# Exploring a nanobody's interface with a DUF4189 protein

The target was a DUF4189 domain-containing protein from Rhodospirillales.

Target sequence: MKWFLGPLLALQVAQSDGLTPAVTLSQEAWAGYQFYLLSMGSGTGTFAVSPDGRGWGFSYCATGNCGGDNRELALAKCKERAQFDCIVFALNDRVQVQYSVQ

Starting nanobody, numbered sequentially rather than by an antibody scheme: QVQLQESGGGLVQSGGSLRLSCAASRNDFKIFFNGWYRQAPGNQRELVASIDIGDRKHYVDSVKGRFTISRDIAENTVYLQMNSLNPEDTAVYYCKGFGLYNNEVNSYWGKGTQVTVSS

Here is the predicted structure of the unmutated complex.
């Protein structure tokens, strides 16, 4: 089913008009992201951060047969570490927000 | 359980050098971040230098060119070479690590080692 391409494109256009969230990642969060990218490889995953860029969490599936919802798990792990709600930083290897690294 | 042990602190004159070591008690723990932090009296603990799984190094501006972080993977040890020390470097230095254990990310702190730089 390719109907997700349409909603994804619409969401990207709507967010690009006025959404410029700036997240400043700590070196710890940045290292976590690098580890996530290396471990996920060509698979799937989600990396999440807290609004202050200090809390983070991830879930990935390098093999394609892992079960679970990477987005839901990443957000939950990030919230547990950060003690507040988190946002998606990356889907697979694609960063979803503007960022800098301390 | 992983334990981190710092060593190499002490008293040194301004302009001198020290080499700090941080040894992990286990080598089956996948560490993907090591950092040196310091805390001077009355201040918050602050990152000084870090090294990640890709061997990417970071230094705060105040120590760039004077401090060098490195690691020996076979010895499970991270080092901080501190050169051209000045009294403002006086602090307790802590090492920290992140690693994967039971598919969960854990962090570990060492107990700290005192560095005192005299005028």
């Amino acid at each position: 089913m390719k109907w997700f391409l349409g909603p994804l494109l619409a969401l990207q256009v709507a967010q690009s008009d006025g959404l410029t969230p700036a997240v400043t990642l700590s070196q710890e969060a940045w290292a976590g992201y690098q580890f996530y990218l290396l471990s996920m490889g060509s698979g799937t995953g989600t990396f999440a951060v807290s609004p202050d860029g200090r809390g983070w969490g991830f879930s990935y599936c390098a093999t394609g047969n892992c079960g679970g919802d990477n987005r839901e798990l990443a957000l939950a792990k990030c919230k547990e570490r950060a003690q507040f709600d988190c946002i998606v930083f990356a889907l697979n290897d694609r960063v979803q927000v503007q960022y800098s690294v301390q | 359980q992983v334990q981190l042990q710092e060593s190499g602190g002490g008293l040194v004159q301004s302009g001198g050098s020290l080499r700090l070591s941080c040894a992990a008690s286990r080598n089956d723990f996948k560490i993907f971040f090591n950092g040196w932090y310091r805390q001077a009296p009355g201040n918050q603990r602050e990152l000084v230098a870090s090294i990640d799984i890709g061997d990417r190094k970071h230094y705060v501006d105040s120590v760039k060119g004077r401090f060098t972080i490195s690691r020996d993977i076979a010895e499970n040890t991270v080092y901080l070479q501190m050169n051209s020390l000045n009294p403002e470097d006086t602090a307790v230095y802590y090492c920290k690590g992140f690693g994967l254990y039971n598919n969960e990310v854990n962090s570990y702190w060492g107990k700290g080692t005192q560095v005192t730089v005299s005028s």

The structures and all the gains, losses and neutral effects below are computational estimates, not measurements.

## The binder's loops and the target's helical face

The first step combined the binder swaps H58N and N103Q. H58, in CDR2, lay against target Q27 and hydrogen-bonded to it, while N103, in CDR3, had no lasting contact. The modelled interface afterwards was plausibly far less stable. No reliable bound arrangement emerged, perhaps because the hold on Q27 had weakened, and the starting design remained the parent, the base for further swaps.

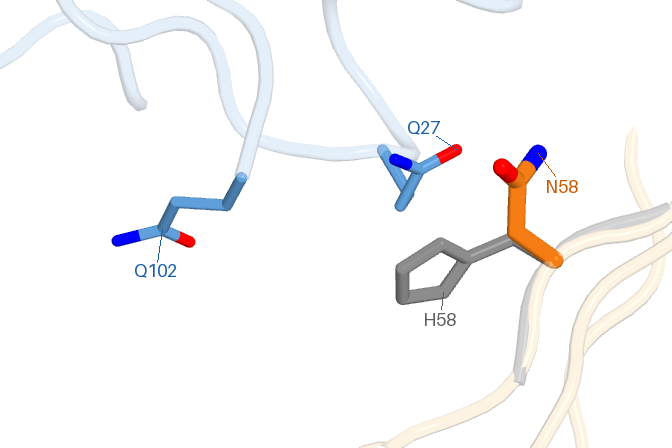
H58N overlaid on the parent's pose, with the old side chain gray, the new one orange, and target Q27 and Q102 blue. Here and below, any dashes link polar atoms that lie close in one sampled model; the text counts only contacts that most of the models share.

The next step paired F32I with N103Q. F32, in CDR1, nestled among target A31, G32, F35 and W56. Incorporating the pair was predicted to reduce affinity sharply, and it was dropped. The binder could not be placed with confidence; isoleucine may have filled this hydrophobic patch poorly in this parent.

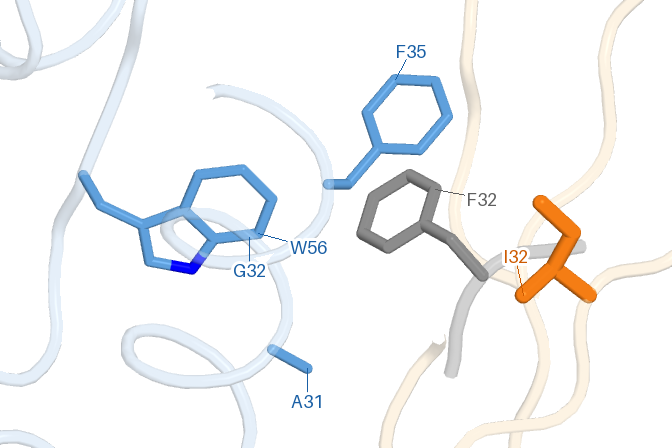
F32I overlaid on the parent's pose, beside target A31, G32, F35 and W56.

H58N was then tried alone, changing only the histidine that met target Q27. Had this swap been kept, predicted binding would probably have been severely compromised. The pose was again uncertain, so H58N sufficed to explain the first result. Asparagine can hydrogen-bond, but it likely lacked the ring's reach and packing surface.

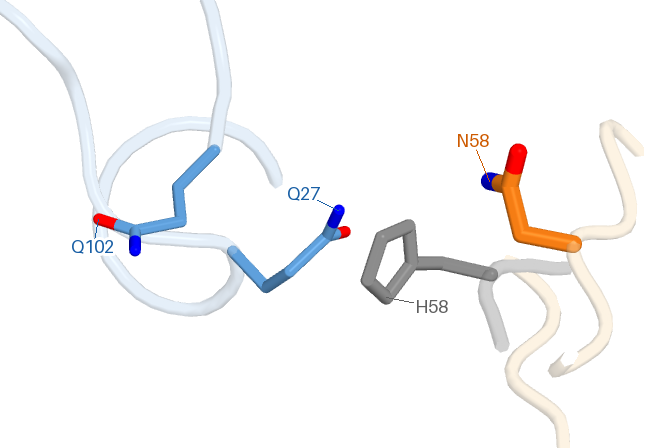
H58N near target Q27 and Q102.

F33S and S50T came together. F33, in CDR1, covered target Q27, E28 and A31, while S50, in CDR2, grazed Q27. With these swaps, the computed affinity fell steeply, and the parent stayed. No dependable pose was found. Losing the large ring was a likely cause, though threonine's part could not be separated.

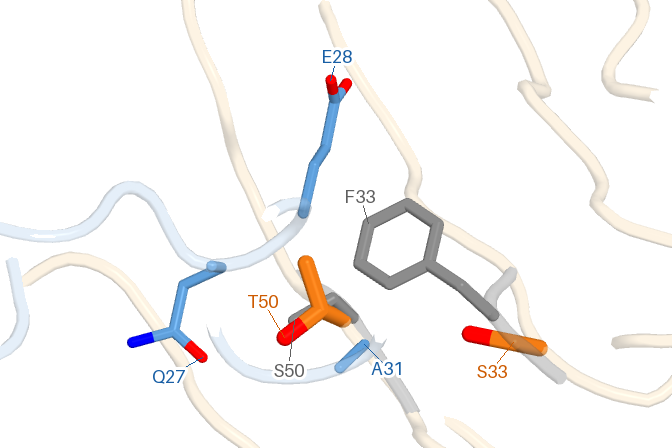
F33S and S50T overlaid on the parent's pose, beside target Q27, E28 and A31.

Next were R56H and F98K. Binder R56, in CDR2, hydrogen-bonded to target Q34, and F98, in CDR3, rested on target E28 and W56. Much weaker binding was computed for the pair, which was discarded. The complex had no trustworthy geometry. Placing a charged lysine at a nonpolar contact may have been costly, as may shortening the arginine.

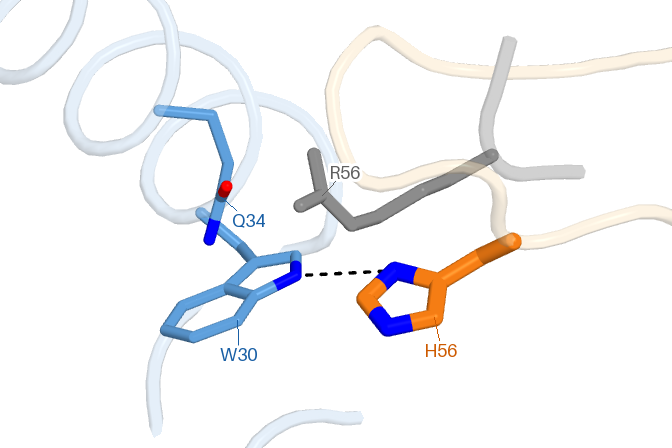
R56H near target W30 and Q34.

## CDR1 and CDR3 around target F35 and W56

I31F replaced a CDR1 isoleucine that had no persistent contact with the target. The modelled interface after this swap was plausibly more stable, and the variant became the parent. F31 made no persistent contact either, while binder D52 left target A31 and binder I53 left target F35. The contacts did not explain the gain.

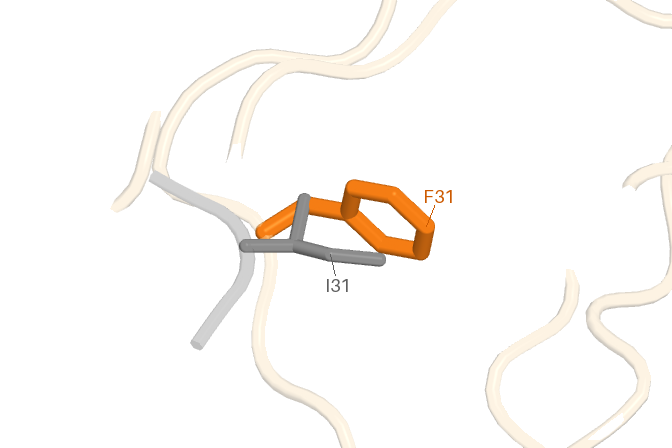
I31F, with no target residue close enough to be drawn.

The following step combined F32I and F98I. Both rings touched target W56, with F32 also on A31, G32 and F35, and F98 on E28. Incorporating the two isoleucines was predicted to boost affinity, and both were carried forward. I98 kept the same partners, and I32 kept all but G32. Binder K30 and I53 now met target F35, and binder D52 returned to target A31. Smaller side chains may have let the loops settle closer. Since F32I had fared badly earlier, its effect probably depended on the accompanying swaps or was outweighed by them.

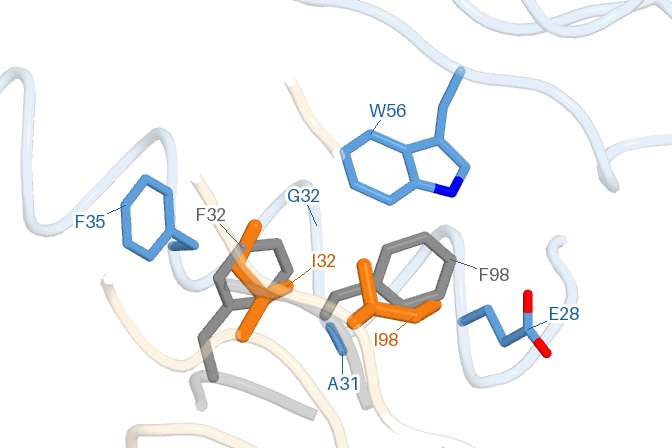
F32I and F98I among target E28, A31, G32, F35 and W56.

## The residues facing target Q27 and E28

H58N was revisited in this parent, where the histidine still leaned on target Q27 and hydrogen-bonded to it. Had it been adopted, modelled binding would probably have suffered greatly. Once more there was no convincing pose, suggesting that the changes elsewhere had not relieved the need for histidine.

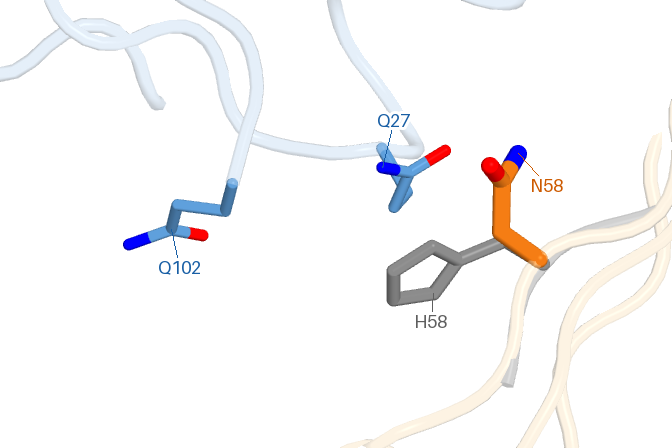
H58N overlaid on the parent's pose, near target Q27 and Q102.

H58L offered target Q27 a nonpolar neighbor in place of the same histidine. With leucine, the expected affinity fell far below the parent's, so H58 stayed. The binder's placement was unreliable. Leucine has bulk but no side-chain hydrogen bond, and asparagine is polar but small, so the site seemed to need both properties.

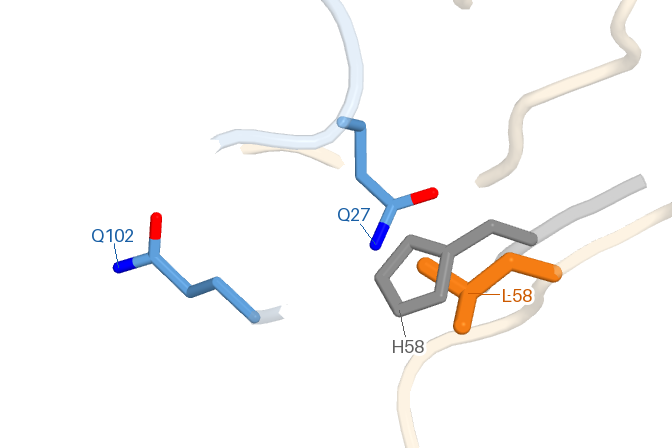
H58L near target Q27 and Q102.

F33H changed the ring lying across target Q27, E28 and A31. The computed result was much weaker binding, and the swap was set aside. No well-defined complex emerged. Histidine is smaller and more polar than phenylalanine, which suggested that aromaticity alone was not enough here.

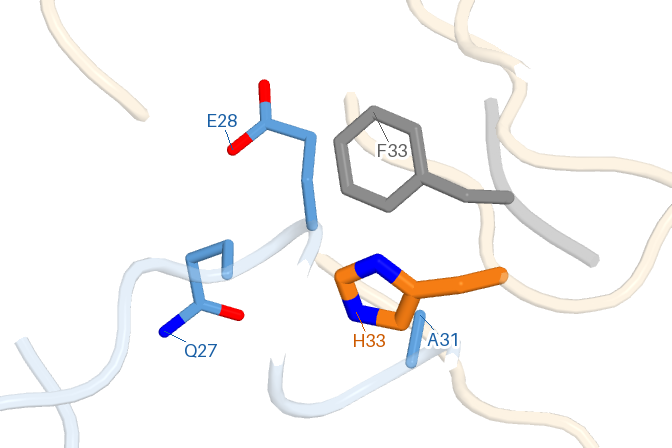
F33H beside target Q27, E28 and A31.

K96S shortened a CDR3 lysine that lay along target E28 and formed a salt bridge with it. The predicted interface was plausibly much less stable, and K96 was retained. Serine made no lasting contact, probably leaving the acidic E28 at the interface without its countercharge.

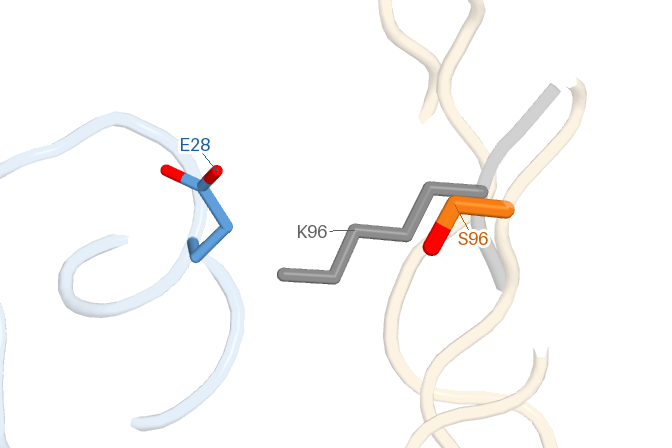
K96S beside target E28.

## The hydrophobic patch and its polar surroundings

I32F and S107D shared a step. Binder I32 touched target A31, F35 and W56, while S107, in CDR3, had no regular partner. Incorporating both was expected to raise affinity, and this design became the parent. F32 regained target G32, although binder K30 left target F35. D107 formed a salt bridge with target R81 but also sat near the like-charged target E28. Fuller packing, the new bridge, or both may have outweighed that repulsion.

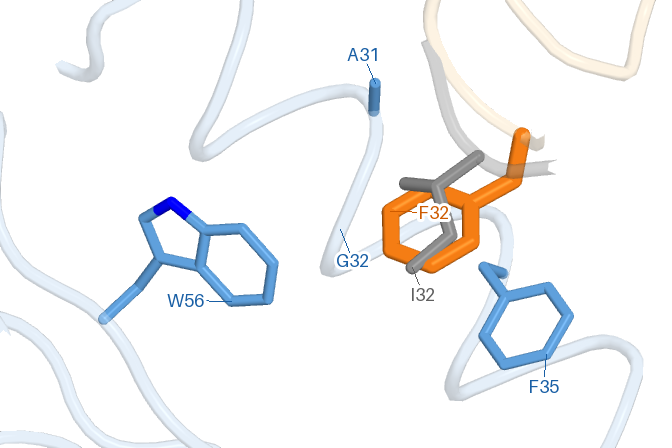
I32F among target A31, G32, F35 and W56.

R56E was then paired with N103Q. By now binder R56 only brushed target W30 and Q34, and N103 brushed target K77. Had these swaps been kept, predicted binding would probably have been little changed. E56 had no stable contact, and Q103 still skimmed K77. Such light contacts apparently contributed little.

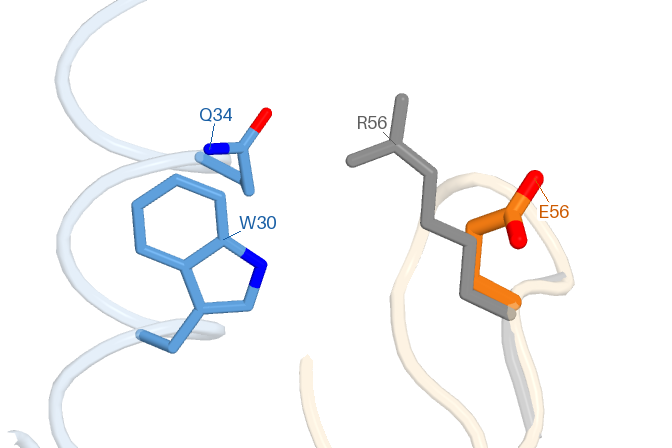
R56E near target W30 and Q34.

N102D added a negative charge at a CDR3 position with no consistent target partner. With this swap, the computed affinity stayed about where it was, and the parent was kept. D102 found no partner either, so its charge presumably faced solvent.

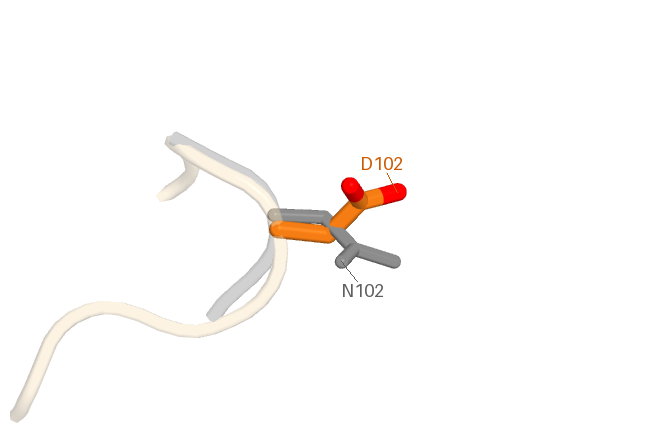
N102D, with no target residue close enough to be drawn.

N103Q and E104D altered two CDR3 neighbors, of which only N103 grazed target K77. Essentially unaltered binding was computed, and neither was retained. The light touch on K77 passed to D104, while binder R56 gained a hydrogen bond to target Q27 and contact with target W30. These conservative swaps probably exchanged one comparable arrangement for another.

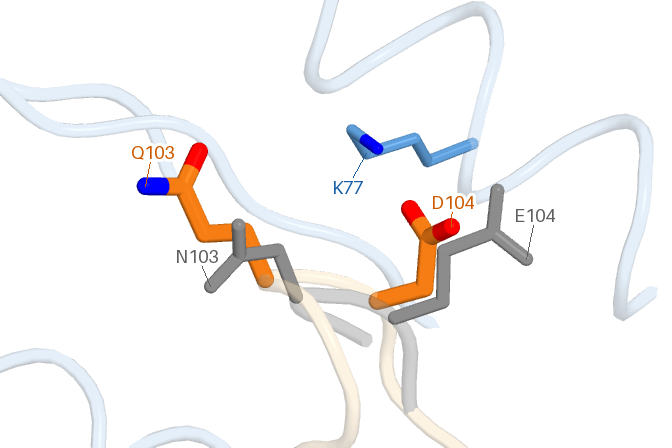
N103Q and E104D near target K77.

## CDR1 and CDR2 along target Q27 to L38

F32I and F33L replaced adjacent rings, the first on target A31, G32, F35 and W56, the second on target Q27, E28 and A31. The modelled interface was plausibly far less stable, and the parent stood. I32 lost G32 and L33 lost Q27. Binder L47 also left target Q27, and binder K96 stopped packing against target E28, though binder K30 reached target F35. Shrinking both residues likely loosened the fit along the helix.

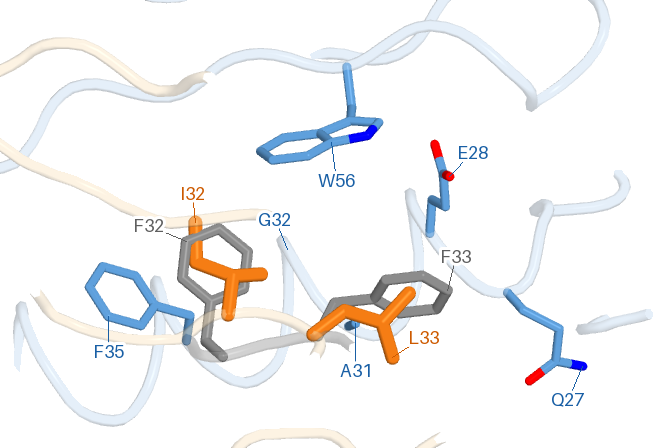
F32I and F33L beside target Q27, E28, A31, G32, F35 and W56.

G54L and R56E both lay in CDR2, where G54 had no regular contact and R56 lightly touched target W30 and Q34. Incorporating them was predicted to leave affinity about the same, so the parent was unchanged. L54 settled against Q34, and E56 grazed W30. The added packing was perhaps worth little, or was offset by the charge reversal.

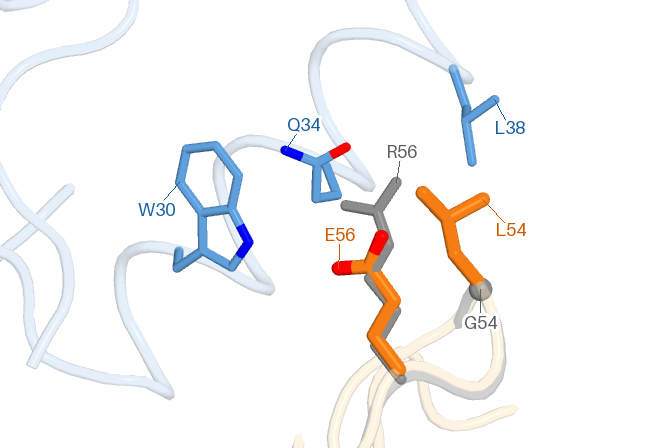
G54L and R56E near target W30, Q34 and L38.

F33L was also tried with D52S. F33 spanned target Q27, E28 and A31, while D52, in CDR2, just reached target A31 and Q34. Had the pair been adopted, computed binding would probably have been compromised. L33 again missed Q27, and S52 only skimmed A31. Though not isolated here, leucine's reduced coverage fitted the apparent preference for phenylalanine at this position.

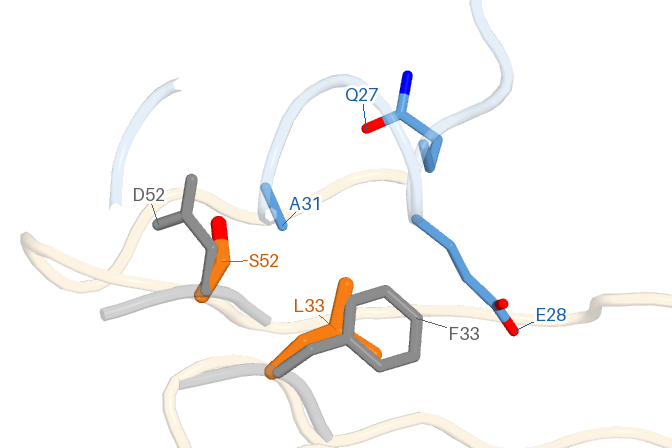
F33L and D52S near target Q27, E28 and A31, with the parent overlaid on the variant's pose.

F32W came with S50G. F32 sat among target A31, G32, F35 and W56, and S50 lightly touched target Q27. With these swaps, the predicted affinity fell sharply, and both were dropped. W32 kept the same partners, G50 had none, and binder D107 was no longer close to target E28. The contacts did not readily explain the loss; tryptophan may have crowded the site, or glycine may have loosened CDR2.

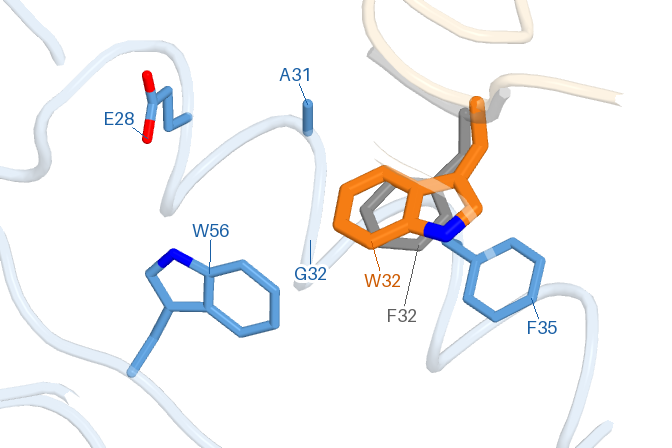
F32W among target E28, A31, G32, F35 and W56.

## The interface as a whole

The best design carried I31F, F98I and S107D. It had a confidently modelled interface and was predicted to bind far better than the starting nanobody.

Final sequence: QVQLQESGGGLVQSGGSLRLSCAASRNDFKFFFNGWYRQAPGNQRELVASIDIGDRKHYVDSVKGRFTISRDIAENTVYLQMNSLNPEDTAVYYCKGIGLYNNEVNDYWGKGTQVTVSS

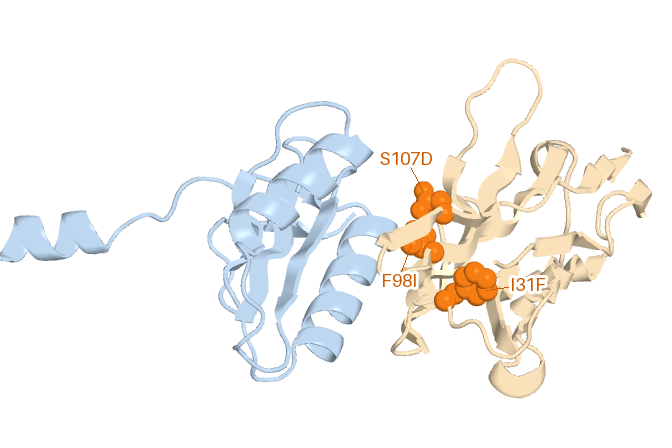
The final complex, with the target pale blue, the binder pale orange, and side chains that differ from the start as orange spheres.

The predictions favored a binder that closely held target Q27 and E28. Binder H58 supplied a hydrogen-bonding ring for Q27, K96 a positive charge for E28, and F33 a broad nonpolar ring across both. In the binder's framework, Y37 hydrogen-bonded to E28 and L47 touched Q27, though neither was varied.

The target's F35, L38, W56 and F58 were met by hydrophobic side chains: binder F32, I53, I98, L100 and V105. Isoleucine served at binder position 32 in only one combination. The favored design also had F31, whose benefit was unexplained, and an aspartate at 107 facing target R81, whose contribution was never isolated. Binder positions 54, 56 and 102 to 104 accepted several swaps in that design without predicted gain.

The predictions argued most clearly against replacing binder H58 with asparagine or leucine, making F33 smaller or more polar, and trimming K96 to serine. They also disfavored R56H with F98K and F32W with S50G, although neither loss could be assigned to a single swap.